# Nanobody variants against a DUF7661 protein

A tyrosine on a helix, followed by a run of acidic residues and leucines, marks this site on the target, a DUF7661 domain-containing protein from Betaproteobacteria. All structures and binding effects here come from a computer model, with nothing measured experimentally.

Target sequence: MRFDVYGRYRLEILRTAGGWQVYRETAGKRVPAHDLVLPPDLDAADIPAYLDDLLHELSPPGGRIVPL

Starting nanobody: QVQLVESGGGLVQAGGSLRLSCAASESISRLNEVGWFRQAPGPEREFVATILRYGSYPYYRNSVKGRFTISRDNAKNTVYLQMNNMKPEDTAVYYCAAIRVTSDSRDLVSIYWGQGTQVTVSS

A model of the two together, with the target as the first chain:
Amino acid sequence: MRFDVYGRYRLEILRTAGGWQVYRETAGKRVPAHDLVLPPDLDAADIPAYLDDLLHELSPPGGRIVPL
Amino acid sequence: QVQLVESGGGLVQAGGSLRLSCAASESISRLNEVGWFRQAPGPEREFVATILRYGSYPYYRNSVKGRFTISRDNAKNTVYLQMNNMKPEDTAVYYCAAIRVTSDSRDLVSIYWGQGTQVTVSS
């Protein structure tokens, strides 16, 4: 699944055997985001809220984590 | 740069309890996430528990839910992991971790790790 983060950058998040793997997308390339670790048992439906809580300082007024 | 120092590790019998502490070099109230990870011999470092600055409740790995409790003490600038009903599979080096998020530069997210503390659970 893919998300737009406050219009700043995009994340791709994949379910794996060990939990969630997070990638940053830039210029059509994806790079592992080792600085973003999601709880392995986090429900997929809760990922946008988790990211919003974690990355809140990056949000402009009315900013959102948008599914793509 | 955030410095994190763990303490409280040691040897405990199965069913026993330990409390880990993580002292931070800056105010933990400014850290977007503080948490605990662990690494046993062979497997990669695994998530244990975290608290988010803006979240309502801590998050736990399912295998420790109900047995472990993470908490903050902002006055002491310390994060705790209370580990109850411990099992041999909890044996690992436990690491404190923190994520700082700022909006004032292009690289906006930084993760910091402590040195680790050994926890050994004997049967």

Numbering runs sequentially along each chain, not by an antibody scheme. In the starting binder, Glu33, Leu52 and Tyr59 surround that tyrosine, target Tyr50. Binder Asn32, Arg53 and Tyr54 converge on target Glu57, while CDR3 lies against target Leu54, Leu55, Leu58 and Asp35. Each variant makes its swaps in the best design so far.

1. Asn32Tyr + Tyr54His + Leu108Asp greatly reduces predicted binding. The swaps replace both binder residues that hydrogen-bond to target Glu57, along with a leucine resting on target Leu58. The model cannot place the variant reliably, so its new contacts are unknown and no single swap can be blamed.

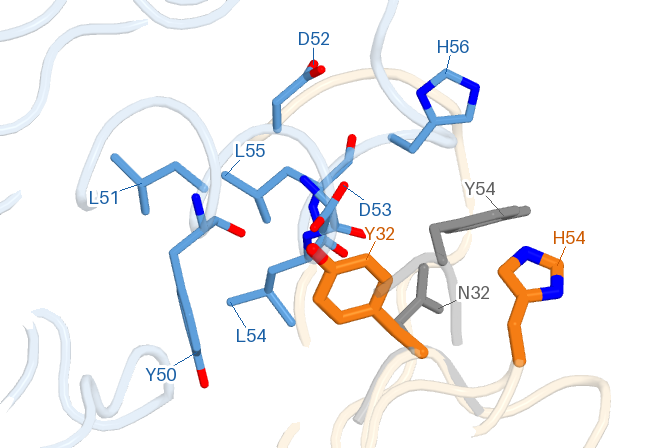
Tyr54His and Asn32Tyr are overlaid on the earlier pose near target Tyr50 through His56, with old side chains gray, new ones orange and target residues blue. In every panel, a dashed line is a polar contact in that particular model; the text follows the consensus of the predictions, so the two can differ.

2. With Leu108Asp alone, predicted affinity falls sharply, and no dependable pose emerges. Aspartate is charged and offers less nonpolar surface than leucine, so the starting binder may rely on its hydrophobic contact with target Leu58.

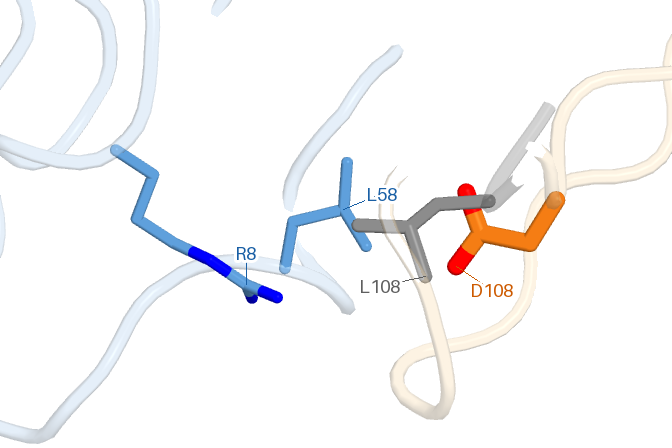
Leu108Asp is shown with target Arg8 and Leu58.

3. Tyr59Glu is predicted to be very harmful. The binder's tyrosine lies against target Pro39, Leu42 and Tyr50, spanning a loop and the helix. The variant's placement is uncertain, but a carboxylate is probably a poor substitute for a ring on this largely nonpolar patch.

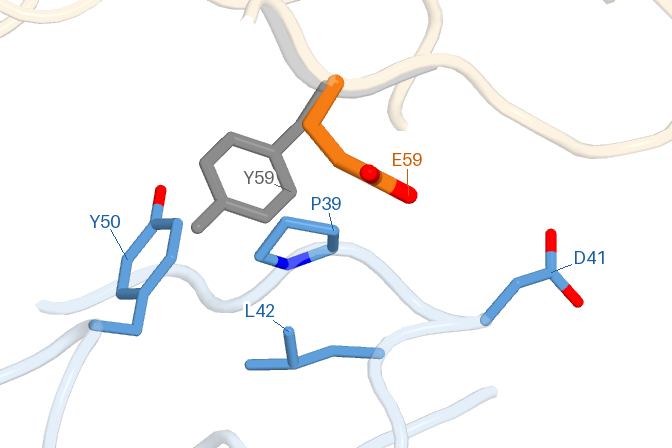
Tyr59Glu is overlaid on the earlier pose beside target Pro39, Asp41, Leu42 and Tyr50.

4. Leu52Val + Tyr54Phe + Leu108Phe scores far below the starting design. Valine shortens a side chain that touches target Tyr50, one phenylalanine removes the hydroxyl from a residue that bonds to target Glu57, and the other adds bulk by target Leu58. Without a trustworthy structure, the cause stays open.

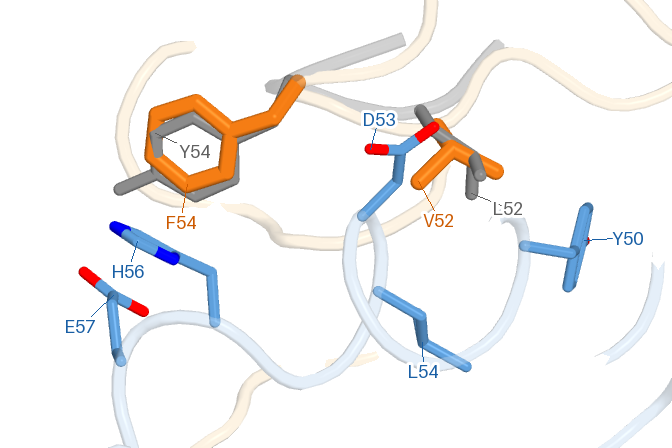
Tyr54Phe and Leu52Val appear with target Tyr50, Asp53, His56 and Glu57.

5. Asn32Phe + Arg53Lys + Ser103Asn is expected to be a much weaker binder. Phenylalanine cannot reproduce the asparagine's hydrogen bonds to target Glu57 and the target Leu54 backbone, and lysine may bridge to that glutamate less well than arginine. The replaced serine only grazes the target. The model settles on no clear pose here either.

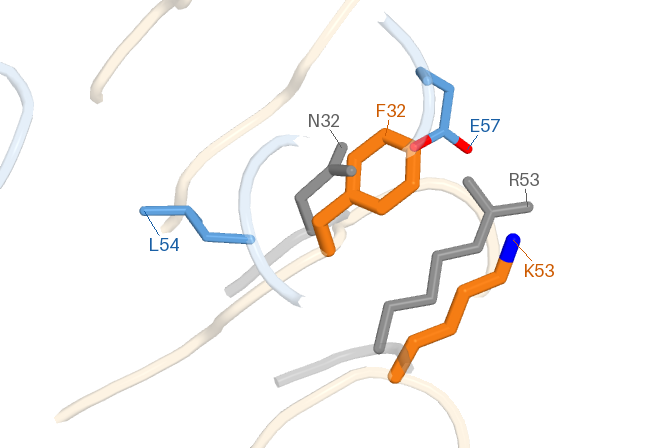
Asn32Phe and Arg53Lys are overlaid on the earlier pose by target Leu54 and Glu57.

6. Tyr54Arg + Tyr57Lys + Leu108Asp improves predicted binding and becomes the best design so far. Binder Arg54 stays against target Asp53 and His56 but loses the tyrosine's bond to target Glu57. Binder Asp108 forms a salt bridge with target Arg8 while still touching target Leu58, and binder Leu52 and Val109 gain packing. Since Leu108Asp alone scores poorly, one or both of the other swaps must change the balance. Added positive charge may suit this acidic site, although binder Lys57 makes no lasting contact.

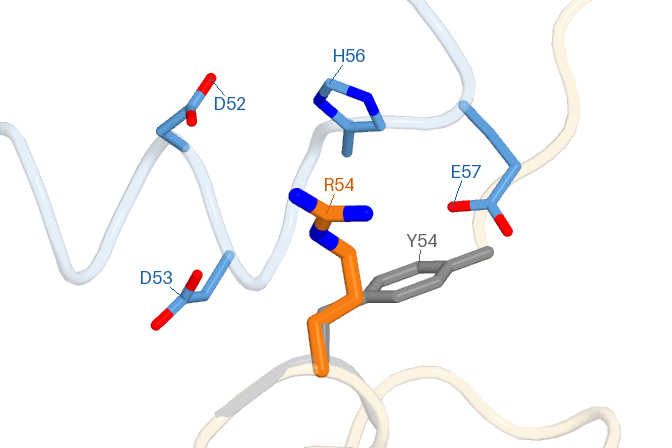
Tyr54Arg is shown with target Asp52, Asp53, His56 and Glu57.

7. Thr50Tyr + Ser103Met + Val109Arg lowers predicted affinity steeply. The new tyrosine reaches target Val37 and the methionine meets target Tyr6, Tyr9 and Leu58, but the arginine loses the valine's hold on target Asp35 and Leu36. The binder shifts, and its Ile99, Asp108 and Ile111 lose packing, suggesting that the combined bulk unseats CDR3.

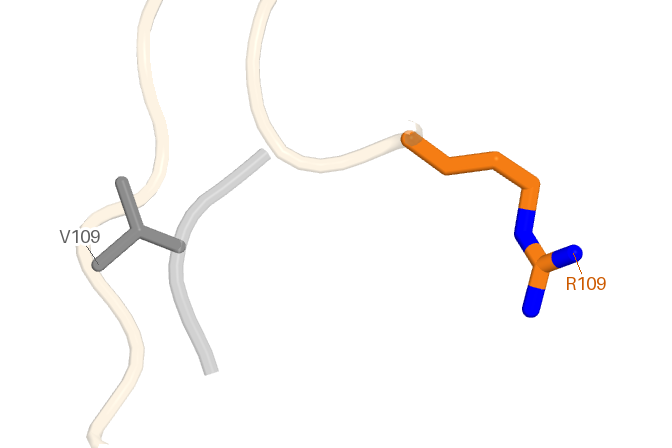
Val109Arg is shown with the old binder laid onto the new pose and no target residue near enough to draw.

8. Glu33His + Tyr59Arg + Asp108Glu scores far below the best design so far. The arginine keeps the tyrosine's packing partners and adds a salt bridge to target Asp46, and the new glutamate still pairs with target Arg8. Histidine, however, gives up the hydrogen bond to target Tyr50 and most contact with target Leu54. That loss, or the missing tyrosine ring, may outweigh the new bridge.

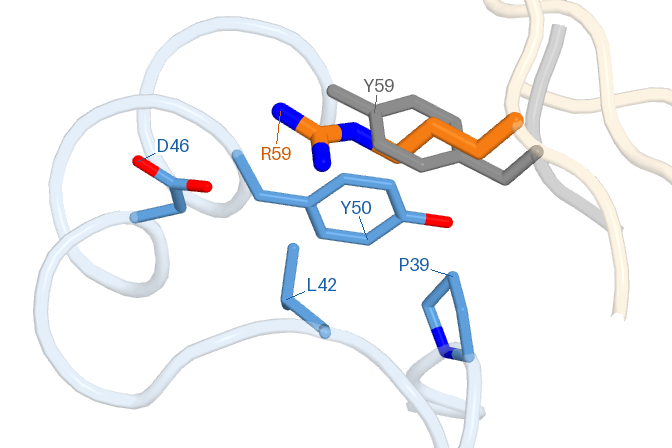
Tyr59Arg appears with target Pro39, Leu42, Asp46 and Tyr50.

9. Asn32Phe + Ile99Val + Asp108Tyr leaves predicted binding about unchanged and is not kept. Phenylalanine trades a hydrogen bond for packing on target Glu57 and Leu58, valine draws back from target Leu54, and tyrosine leaves target Arg8 for target Tyr9 and Arg24. Binder Arg54 gains salt bridges to target Asp52 and Asp53, so gains and losses plausibly cancel.

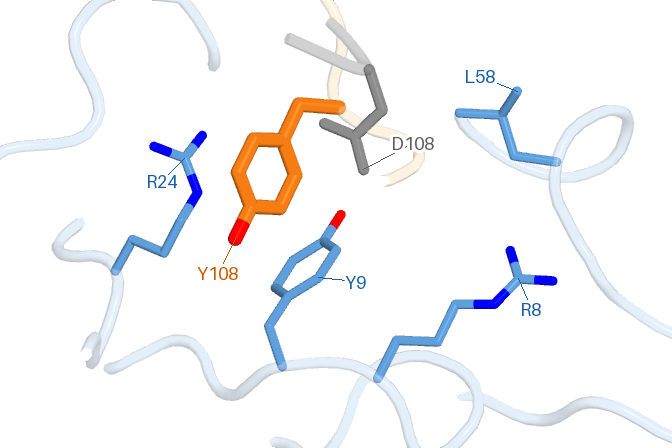
Asp108Tyr is shown with target Arg8, Tyr9, Arg24 and Leu58.

10. Ser103Arg is predicted to be harmless, but brings no gain and is dropped. Where serine only brushes the surface, arginine rests on target Leu58, bonds to the backbone of target Glu57 and uses its own backbone to bond to target Arg8. The extra contacts do not explain the flat result.

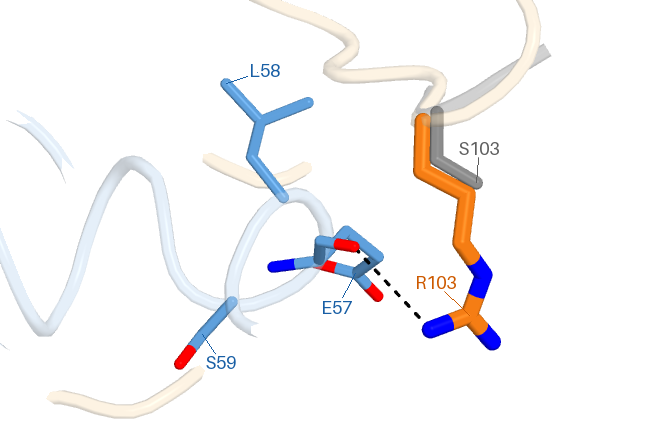
Ser103Arg appears beside target Glu57, Leu58 and Ser59.

11. With Val109Asn, predicted affinity holds about level, and valine stays. Asparagine hydrogen-bonds to target Asp35, and neighboring binder Asp107 and Asp108 engage target Arg24. Lost packing between binder Asp108 and target Leu58, and between binder Ile111 and target Asp35, may offset these polar gains.

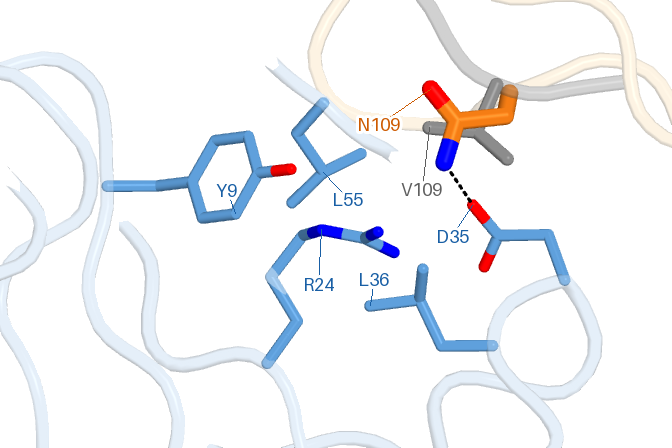
Val109Asn is shown with target Tyr9, Arg24, Asp35, Leu36 and Leu55.

12. Val109Trp scores about even with the best design so far and is not carried forward. Tryptophan retains the valine's contacts, extends to target Tyr9, Arg24 and Leu55, and hydrogen-bonds to target Asp35. There seems to be room for a large ring here, but little reward for filling it.

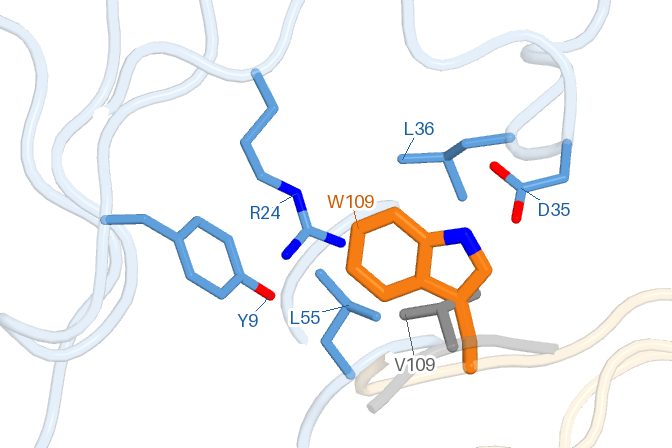
Val109Trp appears among target Tyr9, Arg24, Asp35, Leu36 and Leu55.

13. Gly55Asn + Tyr59Ile + Asp108Ser is expected to be a weaker binder. Asparagine adds a hydrogen bond to target Asp53, but isoleucine does not reach target Leu42, and serine loses both target Arg8 and Leu58. These losses could mask any benefit from the new bond.

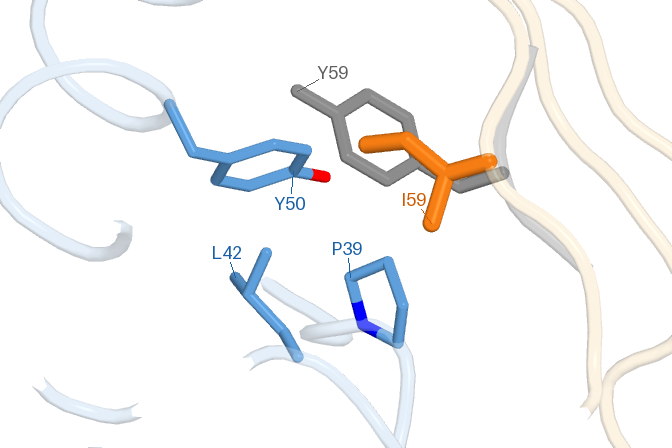
Tyr59Ile is shown with target Pro39, Leu42 and Tyr50.

14. After Arg54Gln + Gly55Lys + Asp108Glu, predicted binding is essentially unchanged, and the swaps are set aside. Glutamine keeps the arginine's packing and bonds to target His56, lysine only skims target Asp53, and glutamate preserves the bridge to target Arg8. Binder position 54 apparently need not be charged, at least with a lysine next door.

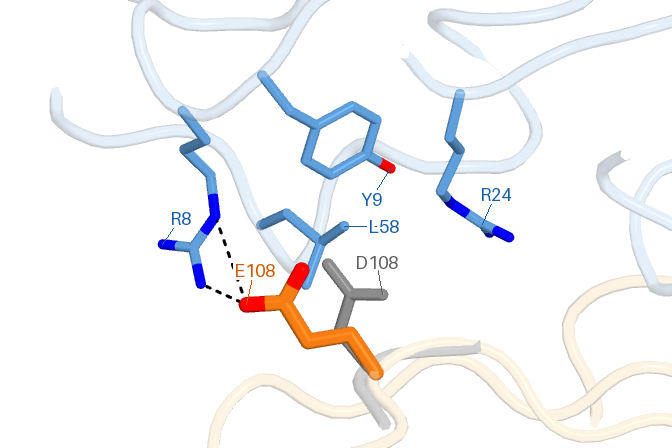
Asp108Glu appears with target Arg8, Tyr9, Arg24 and Leu58.

15. Leu52Gly + Tyr59Phe + Ser103Ala is predicted to be strongly harmful, and yields no reliable complex. Glycine removes a side chain that covers target Tyr50, Asp53 and Leu54, and may also loosen CDR2. That is a plausible cause, though the tyrosine's lost hydroxyl could matter too.

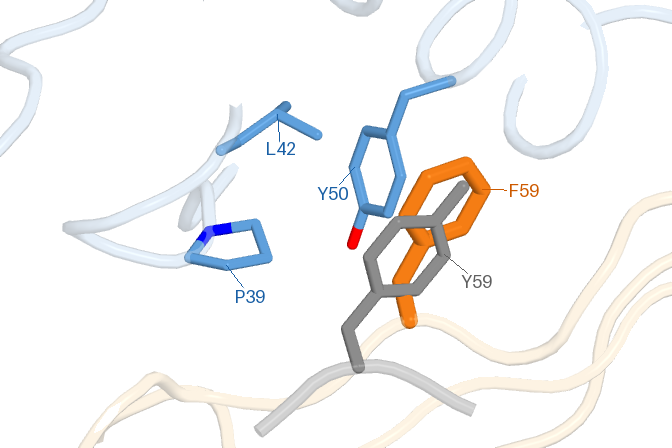
Tyr59Phe is shown beside target Pro39, Leu42 and Tyr50.

16. With Gly55Ser, predicted affinity rises, and this variant becomes the best design so far. Glycine hardly meets target Asp53, whereas serine hydrogen-bonds to it through both backbone and side chain. A small donor appears to fit this carboxylate well, even though binder Arg54 no longer packs against it.

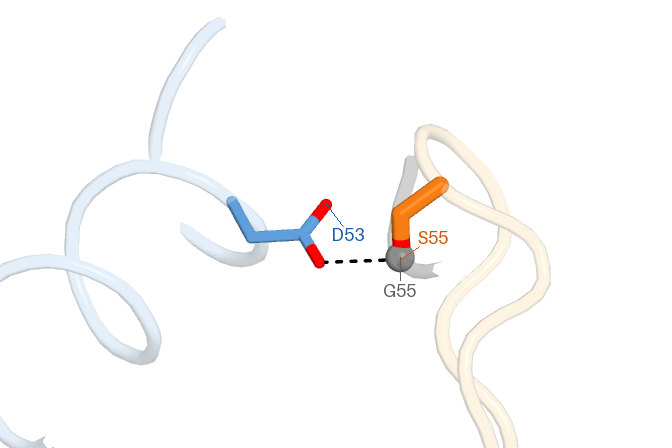
Gly55Ser is shown with target Asp53.

17. Arg54Tyr + Tyr59Phe + Val101Leu reduces predicted binding by a wide margin. The restored tyrosine regains its bond to target Glu57, and phenylalanine keeps the same packing partners, but binder Leu101 and Asp108 both come away from target Leu58. Uncovering that leucine, removing a positive charge or losing the hydroxyl at binder position 59 could each contribute.

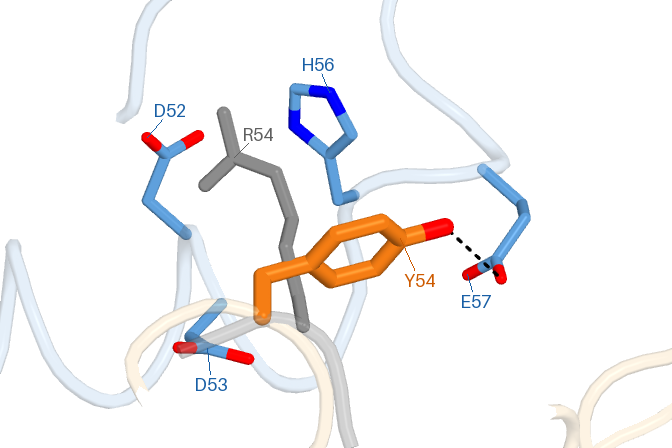
Arg54Tyr appears with target Asp52, Asp53, His56 and Glu57.

The best design overall carries Tyr54Arg + Gly55Ser + Tyr57Lys + Leu108Asp. Its predicted binding is greatly improved over the start, and the modelled interface is moderately confident.

Final sequence: QVQLVESGGGLVQAGGSLRLSCAASESISRLNEVGWFRQAPGPEREFVATILRRSSKPYYRNSVKGRFTISRDNAKNTVYLQMNNMKPEDTAVYYCAAIRVTSDSRDDVSIYWGQGTQVTVSS

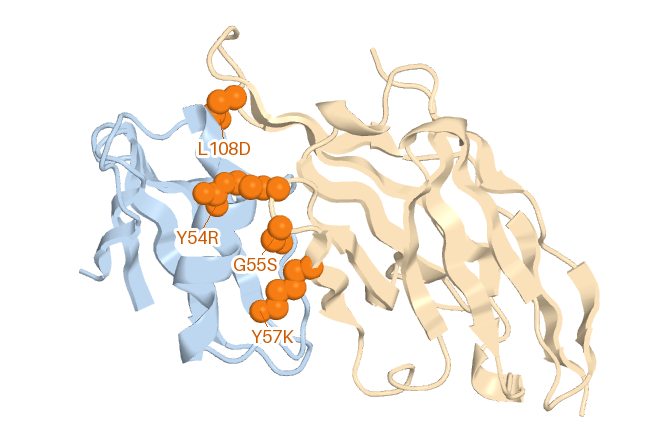
The whole final complex shows the target in pale blue and the binder in pale orange, with side chains that differ from the start as orange spheres.

The predictions favor a binder that covers the target's nonpolar patches and offers hydrogen-bond donors or positive charge to its acidic helix. Around target Tyr50, that means keeping binder Tyr59, Leu52 and Glu33. Every variant that changes one scores lower, although only Tyr59Glu is tested alone. Binder Phe37, Phe47 and Asn62 hold the target loop from Val37 to Asp41 and are never varied.

Along the helix, binder Asn32 and Arg53 engage target Glu57, and a small donor at binder position 55, facing target Asp53, gives the only gain traced to a single swap. In CDR3, the predictions favor compact, hydrophobic Val101 against target Leu55 and Leu58. An acid at binder position 108 pairs with target Arg8, but its benefit is seen only when it arrives with the basic swaps in CDR2.

The changes to avoid are that acid on its own, stripping side chains from around target Tyr50, and enlarging binder positions 50, 103 and 109 together. Individually, positions 103 and 109 tolerate larger residues, but their added contacts bring no predicted gain.